# Side-chain changes in a minibinder for RspR

The target is the HTH-type transcriptional repressor RspR from the Terrabacteria group.

Target sequence: MPVVEKPTETQTAYQRVRQAILAEELLPGQRLVEKELAERFGLGRAAIRTALARLEQEGLVKSEPFRGATVRAIDEAEAVEILEARAALESLAARYAARKATPEQVRHLEDILQRMQARYEAGDLLGMSELNSELHQRLLEIAGHRTAARLIESLRAQNVRHQFRTILVPGRSRRSLEEHRRIVQAVAAHDEEKAAQAMLEHLSQVAEALRQAAASDRSKPNPEEA

Starting minibinder sequence: GEEEKAYKRRRELQAIIEDLVKQLEEARAAGSSKELVNSIRKAALEVMGEKYKLNLYMALEFPNVSPTVRRAAFLGFSW

All structures and binding outcomes here are predicted computationally, and none is measured in an assay.

## Helix 1 and the C-terminal loop

The first trial makes the change L24P in helix 1, where the leucine rests against target L168. Predicted association is strongly disfavored relative to the starting design, which remains the baseline, the best design so far. The model cannot place the variant reliably, perhaps because proline both disrupts the helix and removes a nonpolar contact.

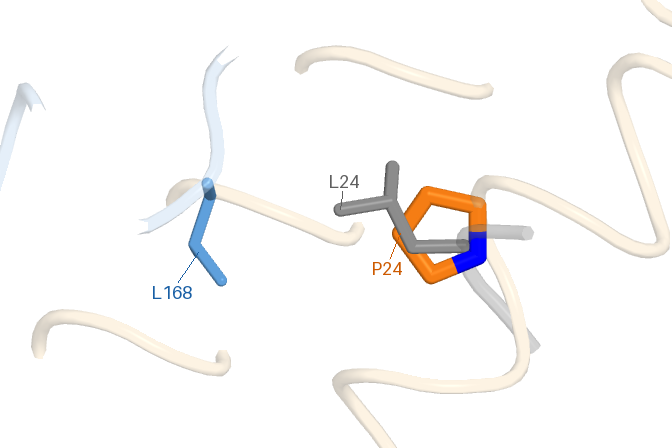
L24P near target L168, overlaid on the earlier pose, with the old side chain gray, the new one orange and target residues blue. Here and below, any dashes link polar atoms that lie close in one sampled model; the text follows the consensus of the predictions, so the two can differ.

The second trial combines I17D, F77Y and W79F. Binder I17 touches target L126, F77 meets target F164, and W79 occupies a pocket that includes target M128, S129, I167 and S173. Per the model, the combination probably lowers affinity sharply. No dependable bound structure emerges. A carboxylate beside a leucine may be costly, but the three effects cannot be separated.

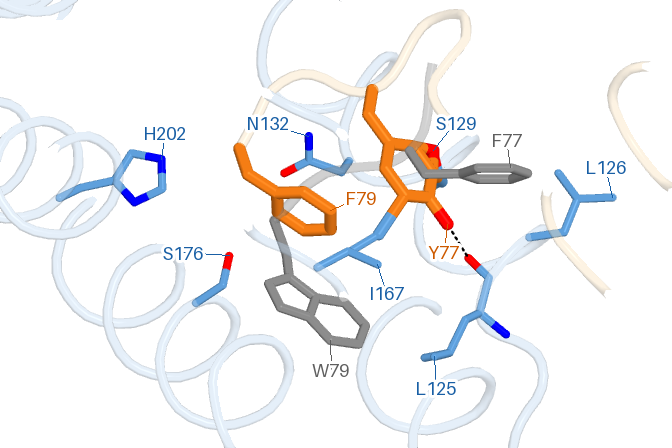
W79F and F77Y among target L125, L126, S129, N132, I167, S176 and H202.

The third trial introduces I17T alone, again opposite target L126. The predicted outcome is essentially unchanged affinity, and the baseline stands. Threonine keeps the contact, presumably through its methyl group, while binder M48 reaches target L126 and binder F77 reaches target S129.

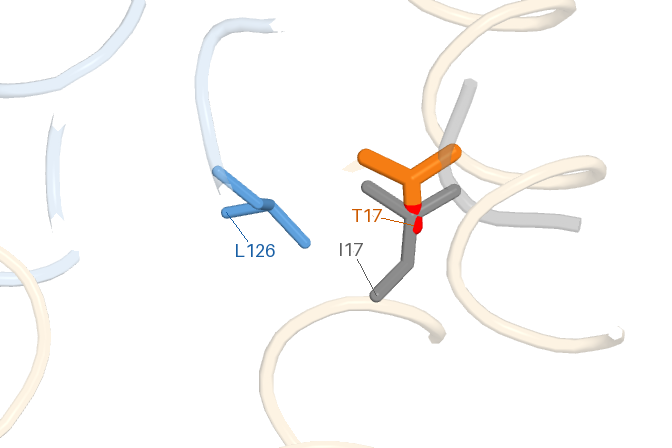
I17T beside target L126.

I17L next exchanges the isoleucine facing target L126 for its isomer. The computed verdict is a roughly equivalent binder, so isoleucine stays. Leucine touches the same residue, and binder F77 gains contact with target I167. In this background, the exact branching at position 17 seems to matter little.

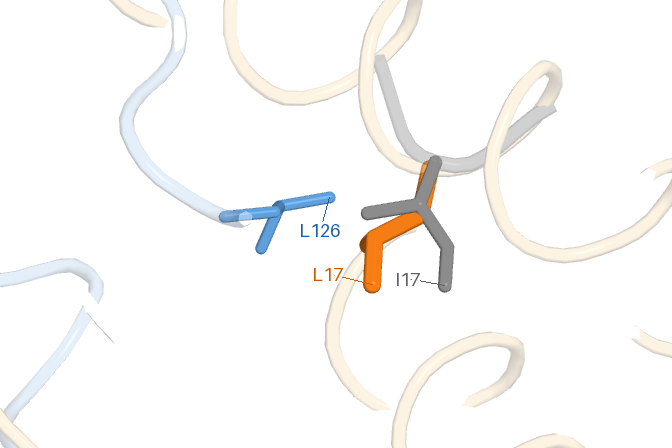
I17L beside target L126.

One helical turn away, Q14R replaces a glutamine that also lies against target L126. Against the baseline, it likely wins on predicted binding and is carried forward. Arginine preserves that contact and adds salt bridges to target D124 and E130. Its long aliphatic stem and positive tip plausibly suit a leucine flanked by acids, outweighing a new like-charge approach between binder K53 and target R161.

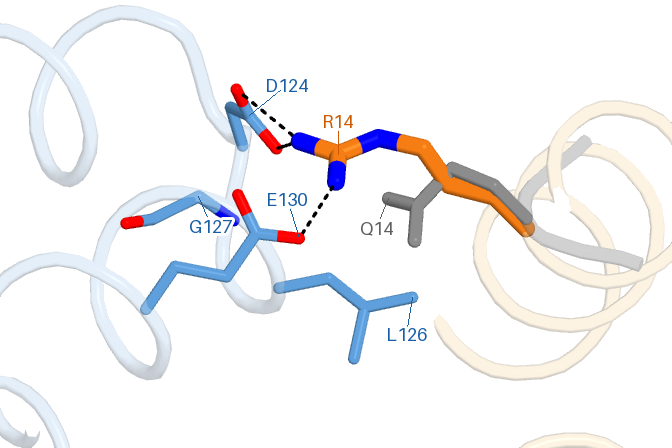
Q14R with target D124, L126, G127 and E130.

On this baseline, L24G removes the side chain that meets target L168. Modelled association is strongly disfavored, and the change is dropped. As with proline, no trustworthy pose results. Both residues are poor helix formers, so lost helix stability and lost packing are both possible explanations.

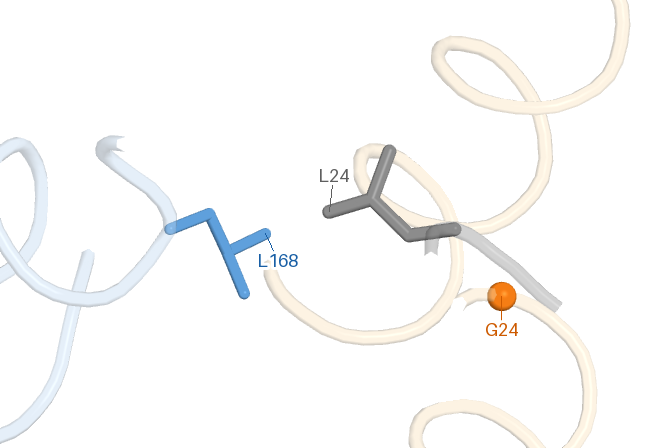
L24G near target L168.

The seventh trial repeats I17T at the contact with target L126, now with binder R14 present. The model indicates that it probably lowers affinity greatly, and isoleucine is retained. The variant has no reliable placement, so contacts cannot explain the difference from the third trial. A change tolerated in one background need not be tolerated in another.

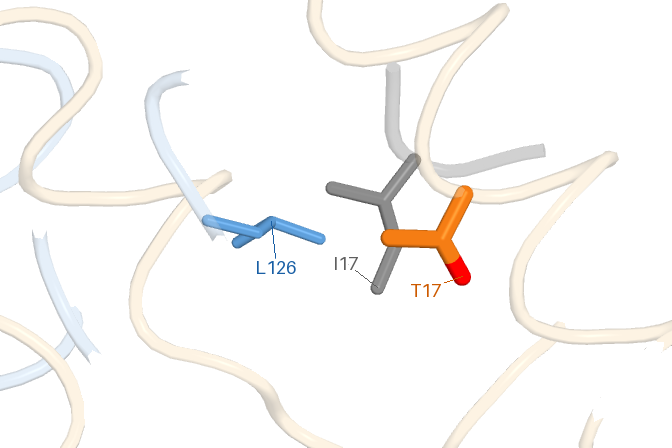
I17T near target L126, overlaid on the earlier pose.

## The terminal pocket and its neighbors

W79L alters the terminal residue, whose tryptophan contacts target L125, M128, S129, I167, R172, S173 and S176. The predicted outcome is a large gain of affinity, and the variant becomes the baseline. Leucine gives up packing against target L125 and S176, but its backbone now hydrogen-bonds to target R172 as well as S176. The like-charge approach of binder K53 to target R161 also disappears. A smaller nonpolar side chain may let the terminus settle more comfortably.

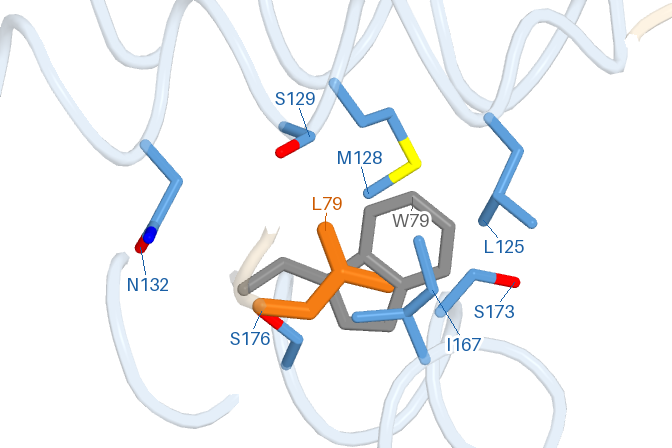
W79L among target L125, M128, S129, N132, I167, S173 and S176.

In helix 2, M48L replaces a methionine lying across target F164, I167 and L168. The computed verdict is a severely impaired binder, and methionine stays. The model finds no convincing complex. Although both residues are nonpolar, this patch may need a flexible, unbranched chain that leucine cannot imitate.

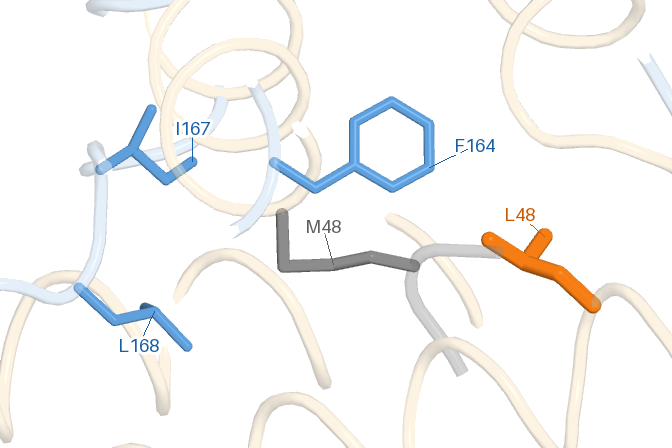
M48L near target F164, I167 and L168, overlaid on the earlier pose.

The tenth trial joins L75Q, S78H and L79Q. Binder L75 touches target S133 and R156, S78 hydrogen-bonds to target S129 and N132, and L79 sits in the pocket. Predicted association is disfavored relative to the baseline, which is kept. Binder Q75 touches only target S133, H78 loses the hydrogen bonds to target N132, and Q79 retains only target I167. A polar amide probably suits the pocket poorly, although no change is isolated here.

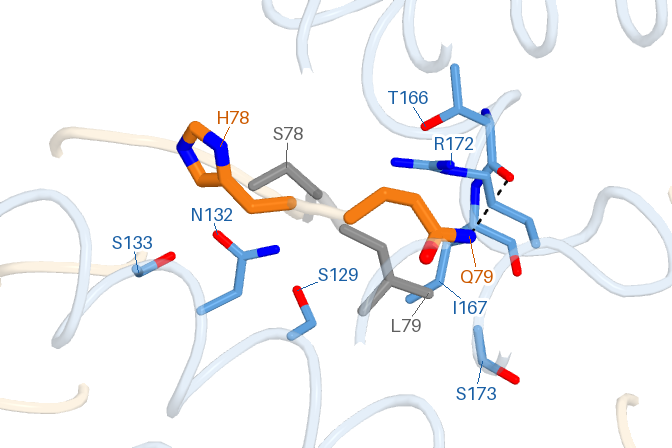
L79Q and S78H with target S129, N132, S133, T166, I167, R172 and S173.

## Charged contacts along the three helices

R71H, in helix 3, replaces an arginine that lies along target S133, E134 and Q137, pairing with E134 despite the nearby target R138. Against the baseline, it likely loses heavily on computed binding and is discarded. Histidine only grazes target Q137, and binder L79 loses contact with target S129. The shorter, mostly neutral ring presumably cannot sustain the salt bridge, and new contacts from binder K51 and S78 do not compensate.

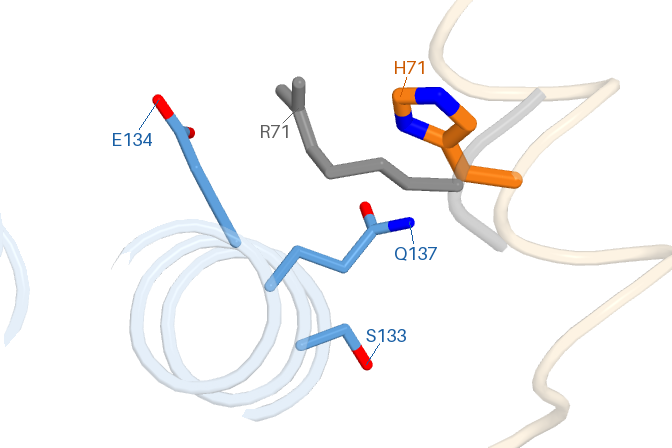
R71H with target S133, E134 and Q137.

R14W exchanges the arginine that bridges target D124 and E130 and touches target L126. Per the model, it probably lowers affinity, so arginine remains. Tryptophan still meets target L126, now joined by binder K51, but both salt bridges vanish. Together with Q14R, this suggests that charge matters more than bulk here.

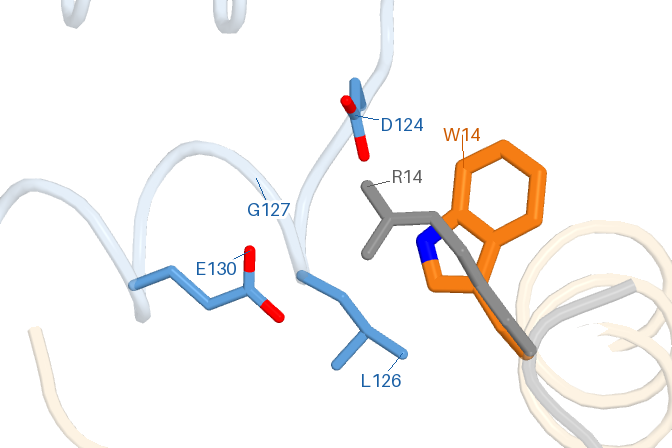
R14W with target D124, L126, G127 and E130.

The next trial combines N38H, R41N and S78H. Binder N38 brushes target S216, R41 touches target L168 and pairs with target D217, and S78 bonds to target S129 and N132. The predicted outcome is a large loss of affinity, and none is kept. The binder docks differently, with H38 against target G123 and L125, N41 against target D124 through L126, and H78 just reaching target E130. Losing polar anchors may permit this shift, but no single change can be blamed.

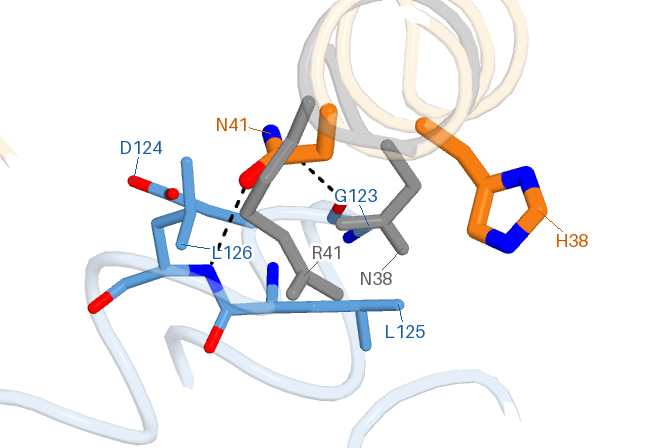
R41N and N38H near target G123, D124, L125 and L126, with the earlier binder overlaid on the new pose.

K42N, F74E and L75Q are then tried together. Binder K42 has no persistent partner, F74 leans on target E153, and L75 meets target S133 and R156. The computed verdict is an improved binder, and all three enter the baseline. Binder N42 and E74 make only glancing contact with target D217 and R156, respectively. Binder Q75 keeps leucine's contacts and adds a hydrogen bond to the target S133 backbone, while binder K53 gains a salt bridge to target E25. Polar residues may suit this polar surface, but the credit belongs to the set, and L75Q also appears in the disfavored tenth trial.

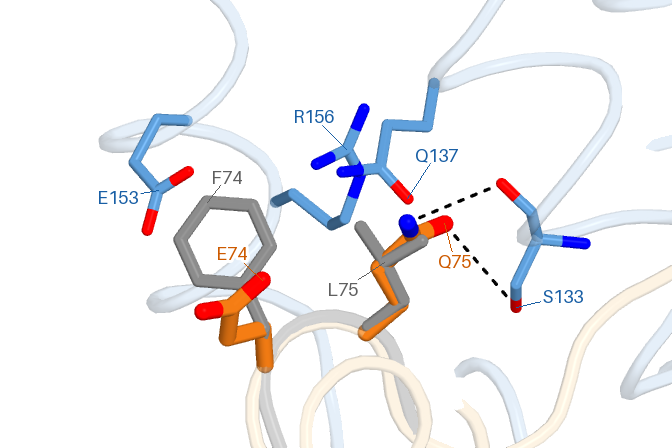
L75Q and F74E with target S133, Q137, E153 and R156.

## Helix 2 and the target's N-terminal region

L56E places an acid where leucine touches target L22 and A23. Against the baseline, it likely ties on predicted binding and is not adopted. Glutamate contacts target Q19 and L22, suggesting that its methylene groups supply enough packing here.

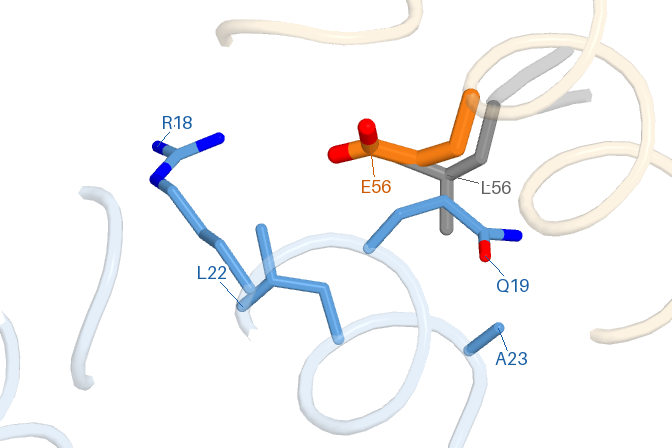
L56E with target R18, Q19, L22 and A23.

Another trial combines Y52Q, L56F and L79V. Binder Y52 spans target L22, V160 and F164, L56 meets target L22 and A23, and L79 occupies the pocket. Modelled association is disfavored, and the baseline holds. Binder F56 keeps leucine's partners, but Q52 loses target L22 and V79 loses the backbone hydrogen bond to target S176. Salt bridges from binder R10 and K53 to target E130 and E25 also disappear, although binder L24 regains target L168. Shorter side chains at 52 and 79 may fit less well, but their effects are confounded.

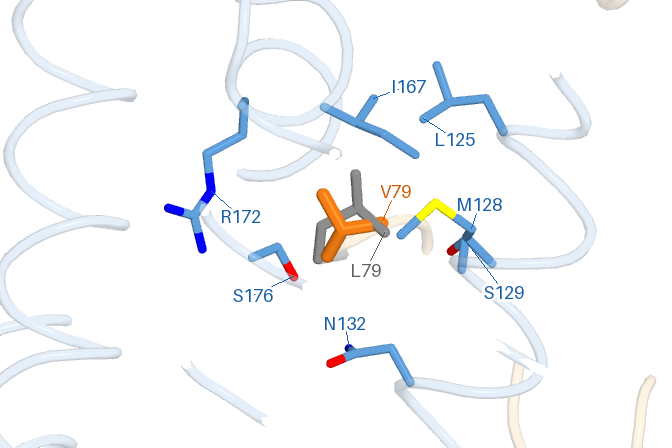
L79V among target L125, M128, S129, N132, I167, R172 and S176.

## The interface as a whole

The best design carries Q14R, K42N, F74E, L75Q and W79L, and is predicted to bind far better than the starting design, with a confidently modelled interface.

Final sequence: GEEEKAYKRRRELRAIIEDLVKQLEEARAAGSSKELVNSIRNAALEVMGEKYKLNLYMALEFPNVSPTVRRAAEQGFSL

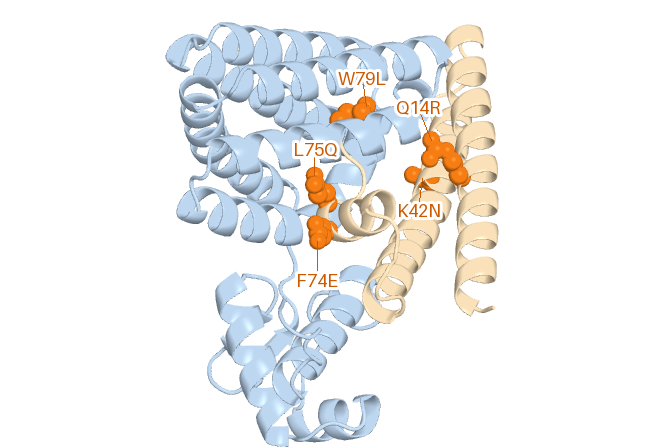
The final complex, with the target pale blue, the binder pale orange and side chains that differ from the start as orange spheres.

The predictions favor a nonpolar center surrounded by matched polar contacts. At the center, they prefer binder M48 against target F164, I167 and L168, and leucine over tryptophan at binder position 79, with its backbone bonded to target R172 and S176. Around it, they favor arginine at binder position 14 for target D124 and E130, and at 71 for target E134. Binder N42, E74 and Q75 are favored as a group, and the case for keeping binder R41, Y52 and S78 likewise rests on combined changes. Binder position 56 accepts leucine or glutamate.

The predictions argue against proline or glycine at binder position 24, leucine at 48, tryptophan at 14 and histidine at 71, and more tentatively against glutamine or valine at 79. At 17 they favor keeping a nonpolar side chain, since threonine is tolerated in the starting design but not once R14 is present.